Designing a nanobody against the toxin RelE

How can a nanobody cover a greasy patch surrounded by charges of both signs? The target, the addiction module toxin RelE from the Parcubacteria group, poses this problem where a strand meets neighbouring helices. All structures and outcomes here come from computation, with nothing measured by experiment.

Target: MEIIFLPVFKKEIDELPERIRKMAEKKLKIFLKDPFEKSLKTHKLKGNLNWMCFFWINRDYRIGFEIVNKKTVRLYYARIHDKMYKK

Starting nanobody: QVQLQESGGGLVQAGGSLRLSCAASGRTDSIDVMGWFRQAPGKEREFVAAIDVSDGSTKYVDSVKGRFTISRDNSKNTVYLEMNSLKPEDTAVYYCGASIVITPNHVGVGSYLYWGQGTQVTVSS

Modelled complex:
Amino acid sequence: MEIIFLPVFKKEIDELPERIRKMAEKKLKIFLKDPFEKSLKTHKLKGNLNWMCFFWINRDYRIGFEIVNKKTVRLYYARIHDKMYKK
Amino acid sequence: QVQLQESGGGLVQAGGSLRLSCAASGRTDSIDVMGWFRQAPGKEREFVAAIDVSDGSTKYVDSVKGRFTISRDNSKNTVYLEMNSLKPEDTAVYYCGASIVITPNHVGVGSYLYWGQGTQVTVSS
Repeated sequence: MEIIFLPVFKKEIDELPERIRKMAEKKLKIFLKDPFEKSLKTHKLKGNLNWMCFFWINRDYRIGFEIVNKKTVRLYYARIHDKMYKK
Repeated sequence: QVQLQESGGGLVQAGGSLRLSCAASGRTDSIDVMGWFRQAPGKEREFVAAIDVSDGSTKYVDSVKGRFTISRDNSKNTVYLEMNSLKPEDTAVYYCGASIVITPNHVGVGSYLYWGQGTQVTVSS
């Protein structure tokens, strides 16, 4: 599976607290092997953002992504879950 | 919070050799892959070579196989591109890229999070 990083994802991953960023990197490696691995708790966003999915970094933080095709995902966000629906 | 700095570009005659360096600084412990891309005027940035940080395995675009070698030092913070048998069509700005994950096809520009400012390589006839 291929990953395309959006500029906003680069900004947000770099702004995460160091402990959270390290967890995100570990979760990304799990995601590459199996996007629906149990610990990821992968879900679609609701409403008008239903074209986007997210998975858990931990209880508080999420990575938002789009499925482009069977082989490719686009990473949009790495942020606190309360901000997934803002904007 | 990874900074990449390229060096070693310049003007060289066709058939000559050049060695590019890319020094990584900042949070380099999370880098899984480093690579070289190039961009000629009016063209999109294209893949040249990449090295897997963990096992040292390499990948090259077909047009440079046998002429270019990507390697990295023992500290794993610096990556090199040894360019031999240079041709005028190798003329471009060369960019170092890095990412926190390696994908099966890590030749795409979008798979790299961090980039250097580029170093000019000019190959004269």

Numbering is sequential along each chain, without an antibody scheme. Initially, the binder's CDR3 runs along the target strand from Glu2 to Phe5 and reaches Leu28 and Leu32, while CDR1 meets the target's charged Asp14, Arg21, Glu25 and Lys29. Each trial edits the best binder so far, called the reference.

1. Is binding preserved in the p.Gly108Leu variant? Preserved and improved, the prediction says, and this becomes the reference. In CDR3, glycine makes no steady contact, whereas leucine packs against target Glu2, probably using the hydrocarbon stem of that glutamate. Binder Pro104 also gains contact with target Met1, although binder Ile100 loosens from target Glu25.

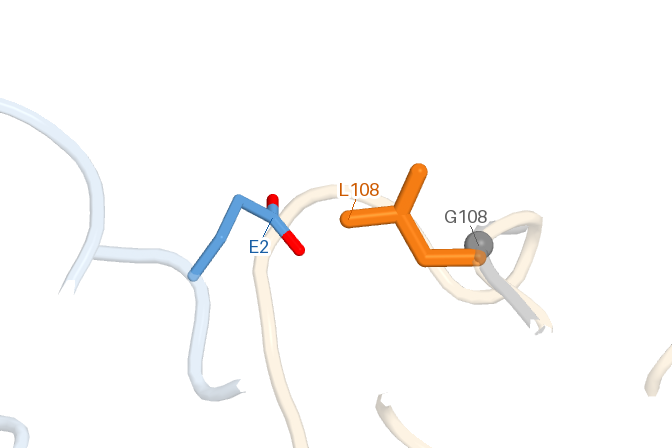
The p.Gly108Leu edit beside target Glu2, with the old side chain gray, the new one orange and target residues blue. Only one of the repeated predictions is pictured each time, with dashes for its possible hydrogen bonds; the text goes by what most predictions agree on, which may be fewer bonds.

2. Would p.Ser57Arg/p.Ile100Leu/p.His106Asn bind better or worse than the reference? It is predicted to bind worse and is set aside. Position 57 in CDR2 has no steady contact either way. In CDR3, Leu100 rests on target Glu25, which isoleucine only grazes, and Asn106 brushes target Glu2. These small gains do not explain the decline.

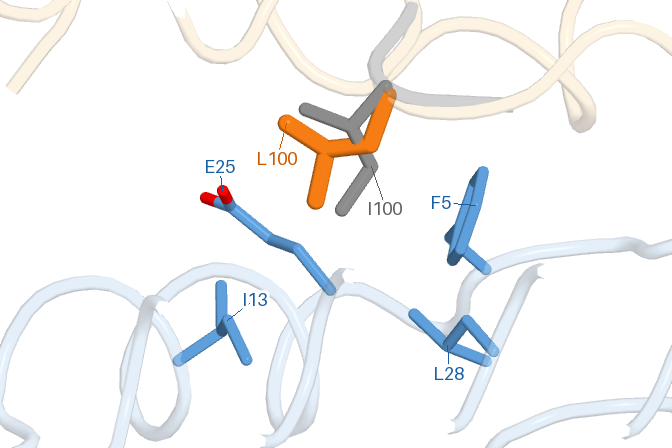
The p.Ile100Leu edit with target Phe5, Ile13, Glu25 and Leu28.

3. Does p.Ser30Asp/p.Val101Gly/p.Ile102Val compromise binding? Yes, severely in the prediction, so the reference stays. In that design, CDR1 Ser30 hydrogen-bonds to target Glu25, CDR3 Val101 sits against target Phe5, Leu28 and Leu32, and Ile102 skims target Leu32. The variant has no reliable pose, so blame cannot be assigned.

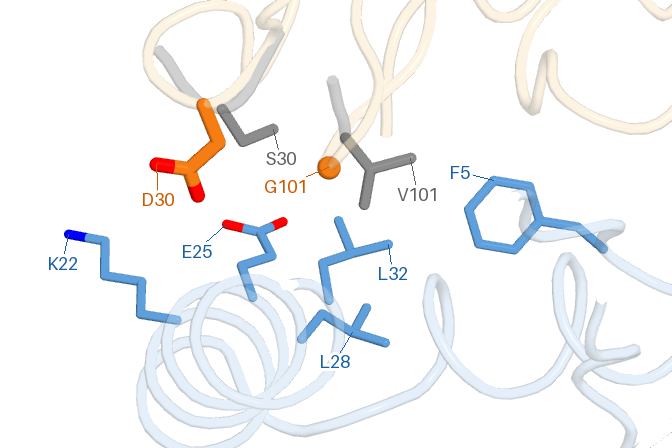
The p.Val101Gly and p.Ser30Asp edits laid onto the earlier pose, with target Phe5, Lys22, Glu25, Leu28 and Leu32.

4. Is binding preserved with p.Asp29Asn/p.Pro104Tyr/p.Ser111Arg? No, predicted binding falls sharply, and the edits are dropped. CDR1 Asp29 hardly reaches target Lys22, but in CDR3, Pro104 touches target Met1 and Ser111 hydrogen-bonds to the backbone of target Ile3. Bulkier residues might disrupt this fit, though the variant's placement is too uncertain to tell.

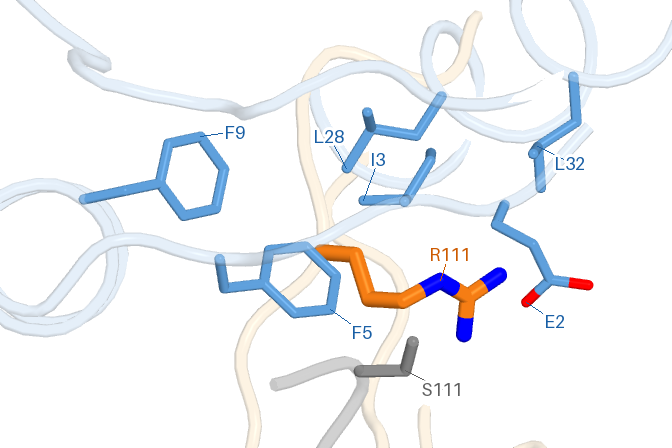
The p.Ser111Arg edit laid onto the earlier pose, with target Glu2, Ile3, Phe5 and Leu32.

5. Would p.Val101Gly/p.His106Asn/p.Val109Pro bind better or worse? It is predicted to bind better and becomes the reference. Gly101 gives up valine's hydrophobic packing, but binder Ile100, Ile102 and Leu108 now reach target Leu28, Phe5 and Ile4, respectively. Asn106 hydrogen-bonds to the backbone of target Met1, where histidine has no steady partner. Position 109 remains without steady contact, and binder Thr103 and Pro104 lose their hold on the target's N-terminus. CDR3 appears to resettle, with the credit belonging to the edits as a set.

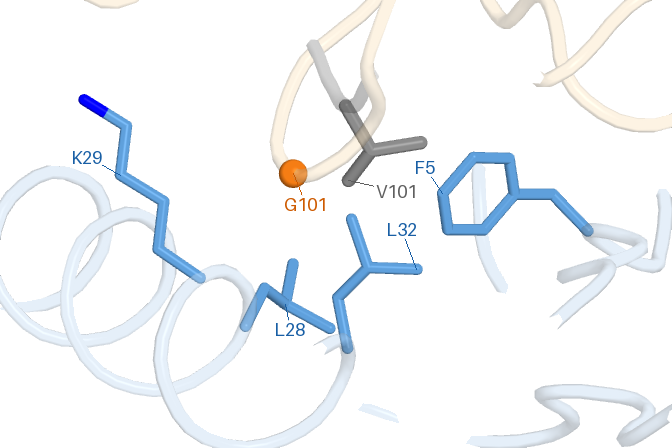
The p.Val101Gly edit with target Phe5, Leu28, Lys29 and Leu32.

6. Does p.Ser30Asp/p.Val53Leu/p.Ile102Val weaken binding? Yes, the predicted loss is large, and the reference stands. Binder Ser30 lies against target Glu25, CDR2 Val53 has no steady contact, and Ile102 now packs on target Phe5. Shortening that isoleucine could loosen the packing, but no trustworthy pose emerges to show it.

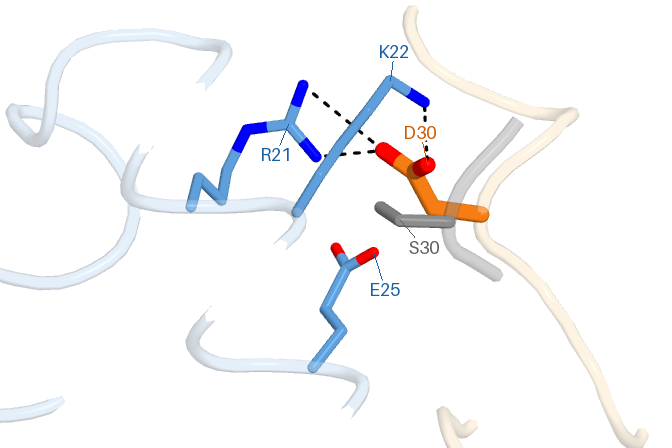
The p.Ser30Asp edit with target Arg21, Lys22 and Glu25.

7. Does binding survive p.Ser30Asp/p.Ile100Leu/p.Ile102Val? No, it is predicted to be far weaker, and the variant is discarded. The edits disturb residues touching target Glu25, Leu28 and Phe5, respectively, and leave no dependable pose. The aspartate and valine have appeared only together, so their effects cannot be separated here.

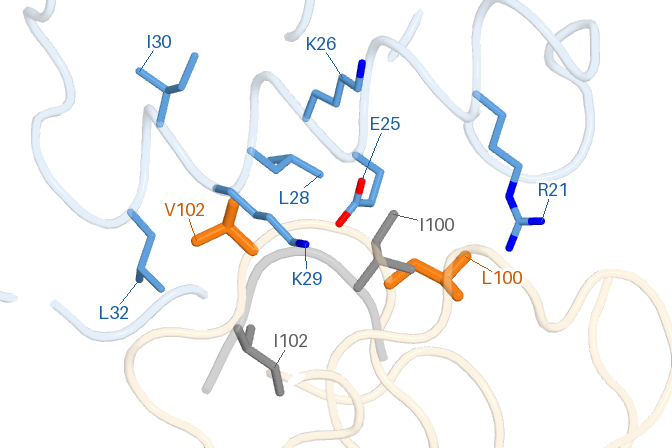
The p.Ile102Val and p.Ile100Leu edits laid onto the earlier pose, with target Glu25, Leu28, Lys29 and Leu32.

8. Would p.Arg27Asp/p.Ile100Phe/p.Gly110Tyr bind better or worse? Far worse by prediction, so it is not kept. CDR1 Arg27 lies against target Arg21 despite their like charges, Ile100 touches target Leu28, and Gly110 pairs backbone to backbone with target Phe5. Tyrosine might obstruct that pairing, but with no credible pose, any of the edits could be responsible.

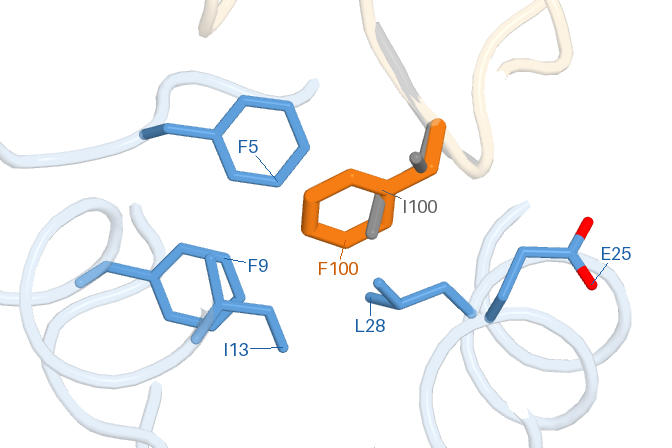
The p.Ile100Phe edit laid onto the earlier pose, with target Phe5, Phe9, Ile13, Glu25 and Leu28.

9. Does p.Ser30Asp/p.Ile100Leu/p.Pro104Val compromise binding? It doesn't; predicted binding strengthens, and this becomes the reference. Binder Asp30 trades serine's contact with target Glu25 for a salt bridge to target Arg21 and packing against Lys22, positive neighbours that suit an acid. Leu100 shifts its contact from target Leu28 to Glu25, and position 104 stays free of steady contacts. Trial 7 differs only in having Val102 and Pro104, which suggests that keeping Ile102 matters, although Val104 may also help.

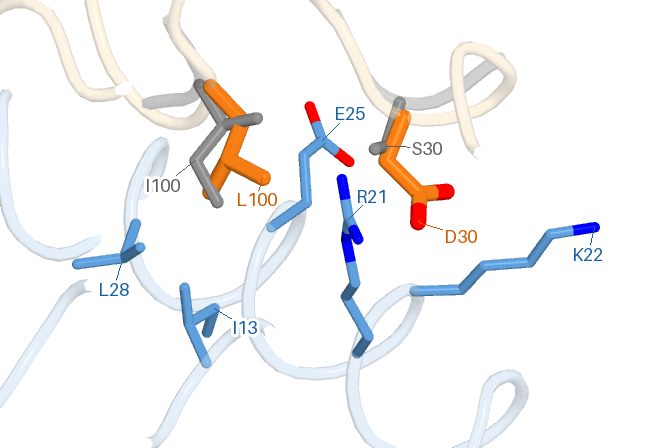
The p.Ile100Leu and p.Ser30Asp edits with target Ile13, Arg21, Lys22, Glu25 and Leu28.

10. Is binding preserved with p.Leu100Phe/p.Asn106Gln/p.Leu108Gly? Yes, essentially preserved in the prediction, so the reference stays. Phe100 adds target Ile13 and Leu28 to its Glu25 contact, while Gln106 keeps the bond to target Met1 and reaches Leu32. Gly108 exchanges leucine's packing on target Glu2 and Ile4 for a backbone hydrogen bond to Glu2, and binder Leu113 loses target Phe9. Gains and losses seem to cancel.

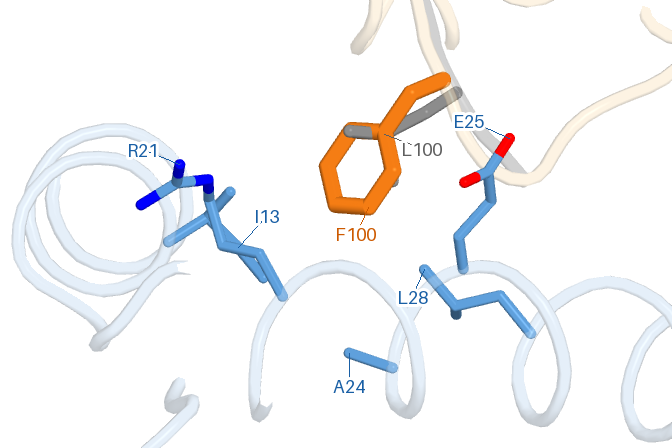
The p.Leu100Phe edit with target Ile13, Arg21, Glu25 and Leu28.

11. Would p.Arg27Lys/p.Asp32His/p.Ile102Gln bind better or worse? The computed result is much worse, and the edits are dropped. Binder Arg27 hydrogen-bonds to the backbone of target Asp14 and Leu16, binder Asp32 abuts target Glu25, and Ile102 covers target Phe5. Lysine lacks arginine's branched hydrogen-bonding tip, and polar glutamine may suit the aromatic ring poorly, but no convincing pose tests either idea.

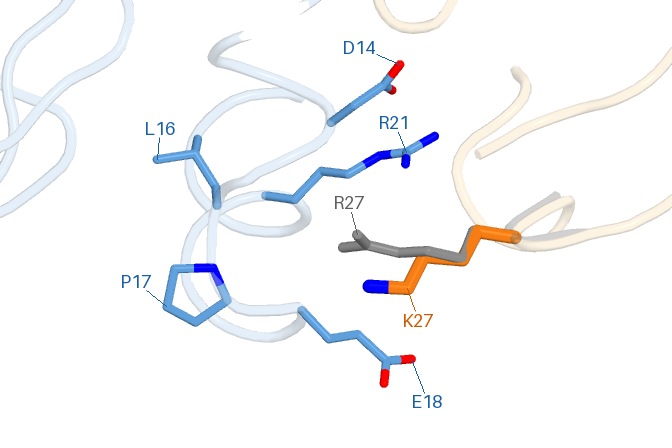
The p.Arg27Lys edit laid onto the earlier pose, with target Asp14, Leu16, Glu18 and Arg21.

12. Does p.Thr103Asn/p.Tyr112Phe/p.Leu113Val harm binding? Yes, heavily in the model, so the reference is retained. CDR3 Thr103 and Tyr112 only graze target Leu32 and Phe5, respectively, whereas Leu113 nestles against target Phe5, Phe9 and Lys10. The shorter valine is a plausible culprit, but it is not isolated and the pose is unresolved.

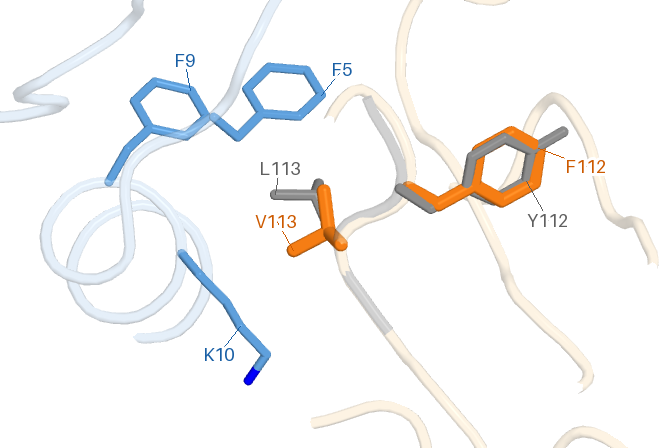
The p.Leu113Val and p.Tyr112Phe edits laid onto the earlier pose, with target Phe5, Phe9 and Lys10.

13. Is binding preserved with p.Gly101Leu? No, predicted binding drops steeply, and glycine stays. It lies just within reach of target Ile3, Glu25, Leu28, Lys29 and Leu32, and the leucine variant finds no reliable pose. Valine fits here in earlier designs, so leucine may be too large, or the resettled loop may need glycine's flexibility.

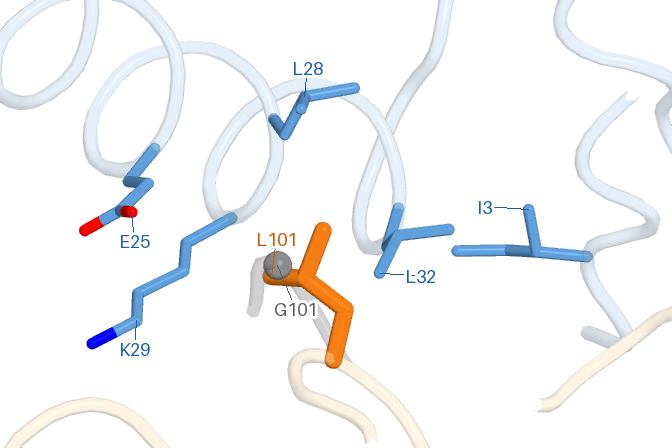
The p.Gly101Leu edit with target Ile3, Glu25, Leu28, Lys29 and Leu32.

14. Would p.Asp30Arg/p.Asp32Pro/p.Leu100Phe bind better or worse? It is expected to bind far worse and is set aside. Binder Arg30 forms salt bridges with target Glu18 and Glu25, but puts positive charge beside target Arg21, aspartate's former partner. Binder Pro32 loses the contact with target Glu25. Phe100 packs as in trial 10, so suspicion falls on the CDR1 edits.

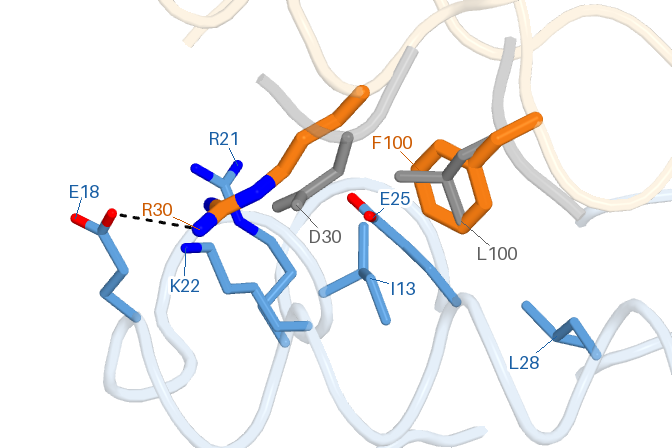
The p.Asp30Arg and p.Leu100Phe edits with target Ile13, Glu18, Arg21, Glu25 and Leu28.

15. Does p.Asp29Lys compromise binding? Yes, the computed loss is large, and aspartate stays. This CDR1 residue sits near the like charge of target Glu18, so reversing it looks attractive, yet the lysine finds no steady partner. The contacts do not explain the loss.

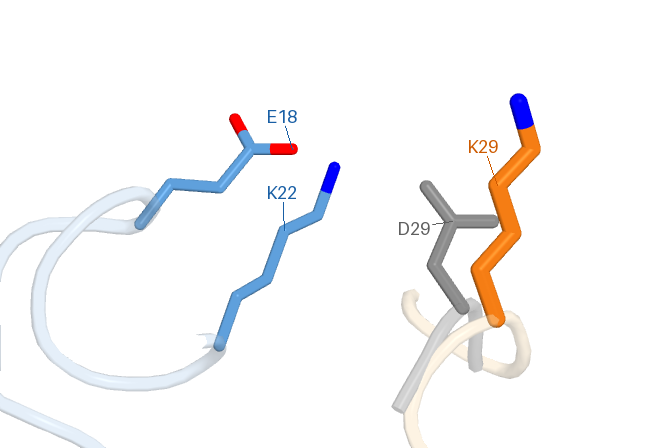
The p.Asp29Lys edit with target Glu18 and Lys22.

16. Does binding survive p.Leu100Asp? No, it is predicted to be greatly reduced, with no dependable pose, and leucine is kept. Leucine packs against target Glu25, so aspartate would probably force acid against acid while removing hydrophobic surface near target Leu28.

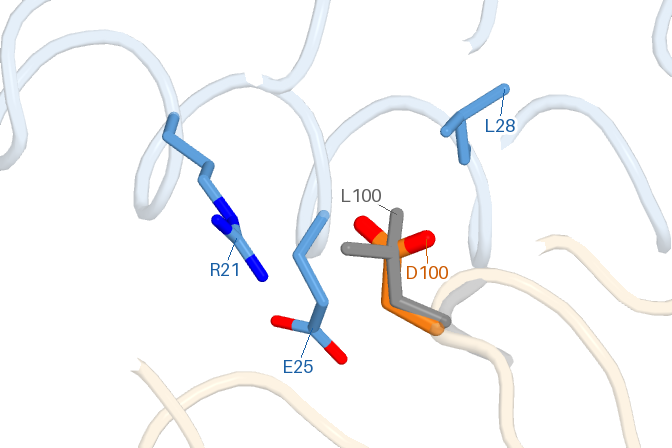
The p.Leu100Asp edit laid onto the earlier pose, with target Arg21, Glu25 and Leu28.

17. Would p.Asp30Ile bind better or worse? Much worse, the model says, and it is not kept. Isoleucine cannot replace the salt bridge to target Arg21, and the variant has no clear placement. Since serine serves here earlier, this charged patch probably prefers a small polar partner.

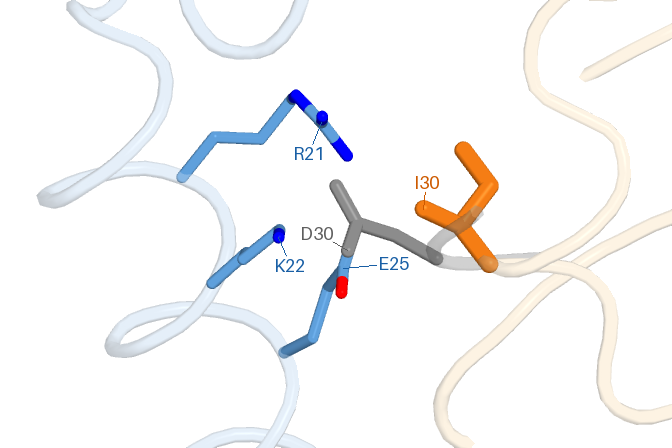
The p.Asp30Ile edit with target Arg21, Lys22 and Glu25.

18. Does p.Asp30Phe/p.Asn106Gly/p.Leu113Met weaken binding? Yes, drastically in the prediction, so the reference stands. The edits remove the acid facing target Arg21 and the amide at target Met1, and reshape the side chain against target Phe5, Phe9 and Lys10. No reliable pose shows which matters most.

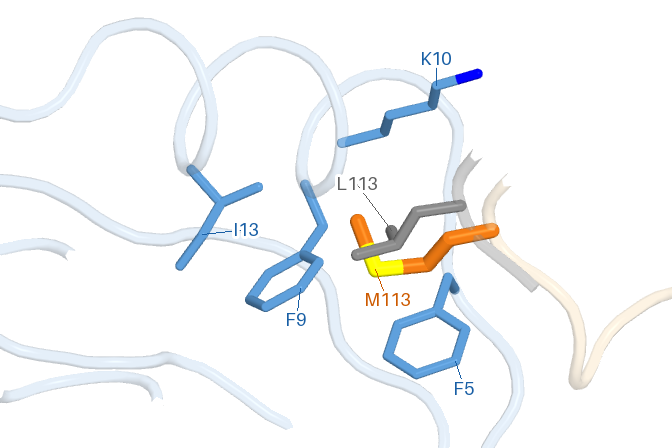
The p.Leu113Met edit with target Phe5, Phe9, Lys10 and Ile13.

The best design comes from trial 9 and carries p.Ser30Asp/p.Ile100Leu/p.Val101Gly/p.Pro104Val/p.His106Asn/p.Leu108's leucine in place of glycine, together with p.Val109Pro. It is predicted to bind far better than the start, with a confidently modelled interface.

Final nanobody: QVQLQESGGGLVQAGGSLRLSCAASGRTDDIDVMGWFRQAPGKEREFVAAIDVSDGSTKYVDSVKGRFTISRDNSKNTVYLEMNSLKPEDTAVYYCGASLGITVNNVLPGSYLYWGQGTQVTVSS

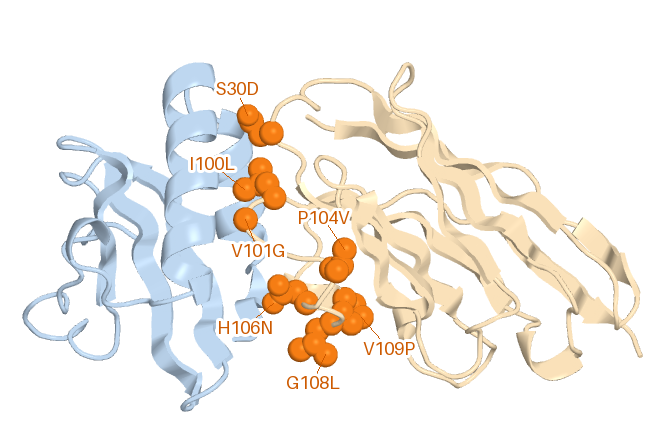
The whole final complex, with the target pale blue, the binder pale orange and side chains that differ from the start as orange spheres.

What does this target want? Along its strand, the predictions favor backbone hydrogen bonds from binder Asn106, Gly110 and Ser111, with Leu108 covering target Glu2 and Ile4. Around target Phe5 they favor the aliphatic Ile102 and Leu113. Binder position 100 takes a hydrophobic residue, and 101 is best kept small. On the charged helices, they favor binder Asp30 opposite target Arg21, with Arg27 and Tyr114 hydrogen-bonding around target Asp14.

The clearest predicted penalties, each from a lone edit, come from binder Lys29, Ile30, Asp100 and Leu101. Shortening Ile102 or Leu113 also looks risky, though only combined edits support that. The predictions give no reason to reverse a binder charge merely because a like charge sits nearby.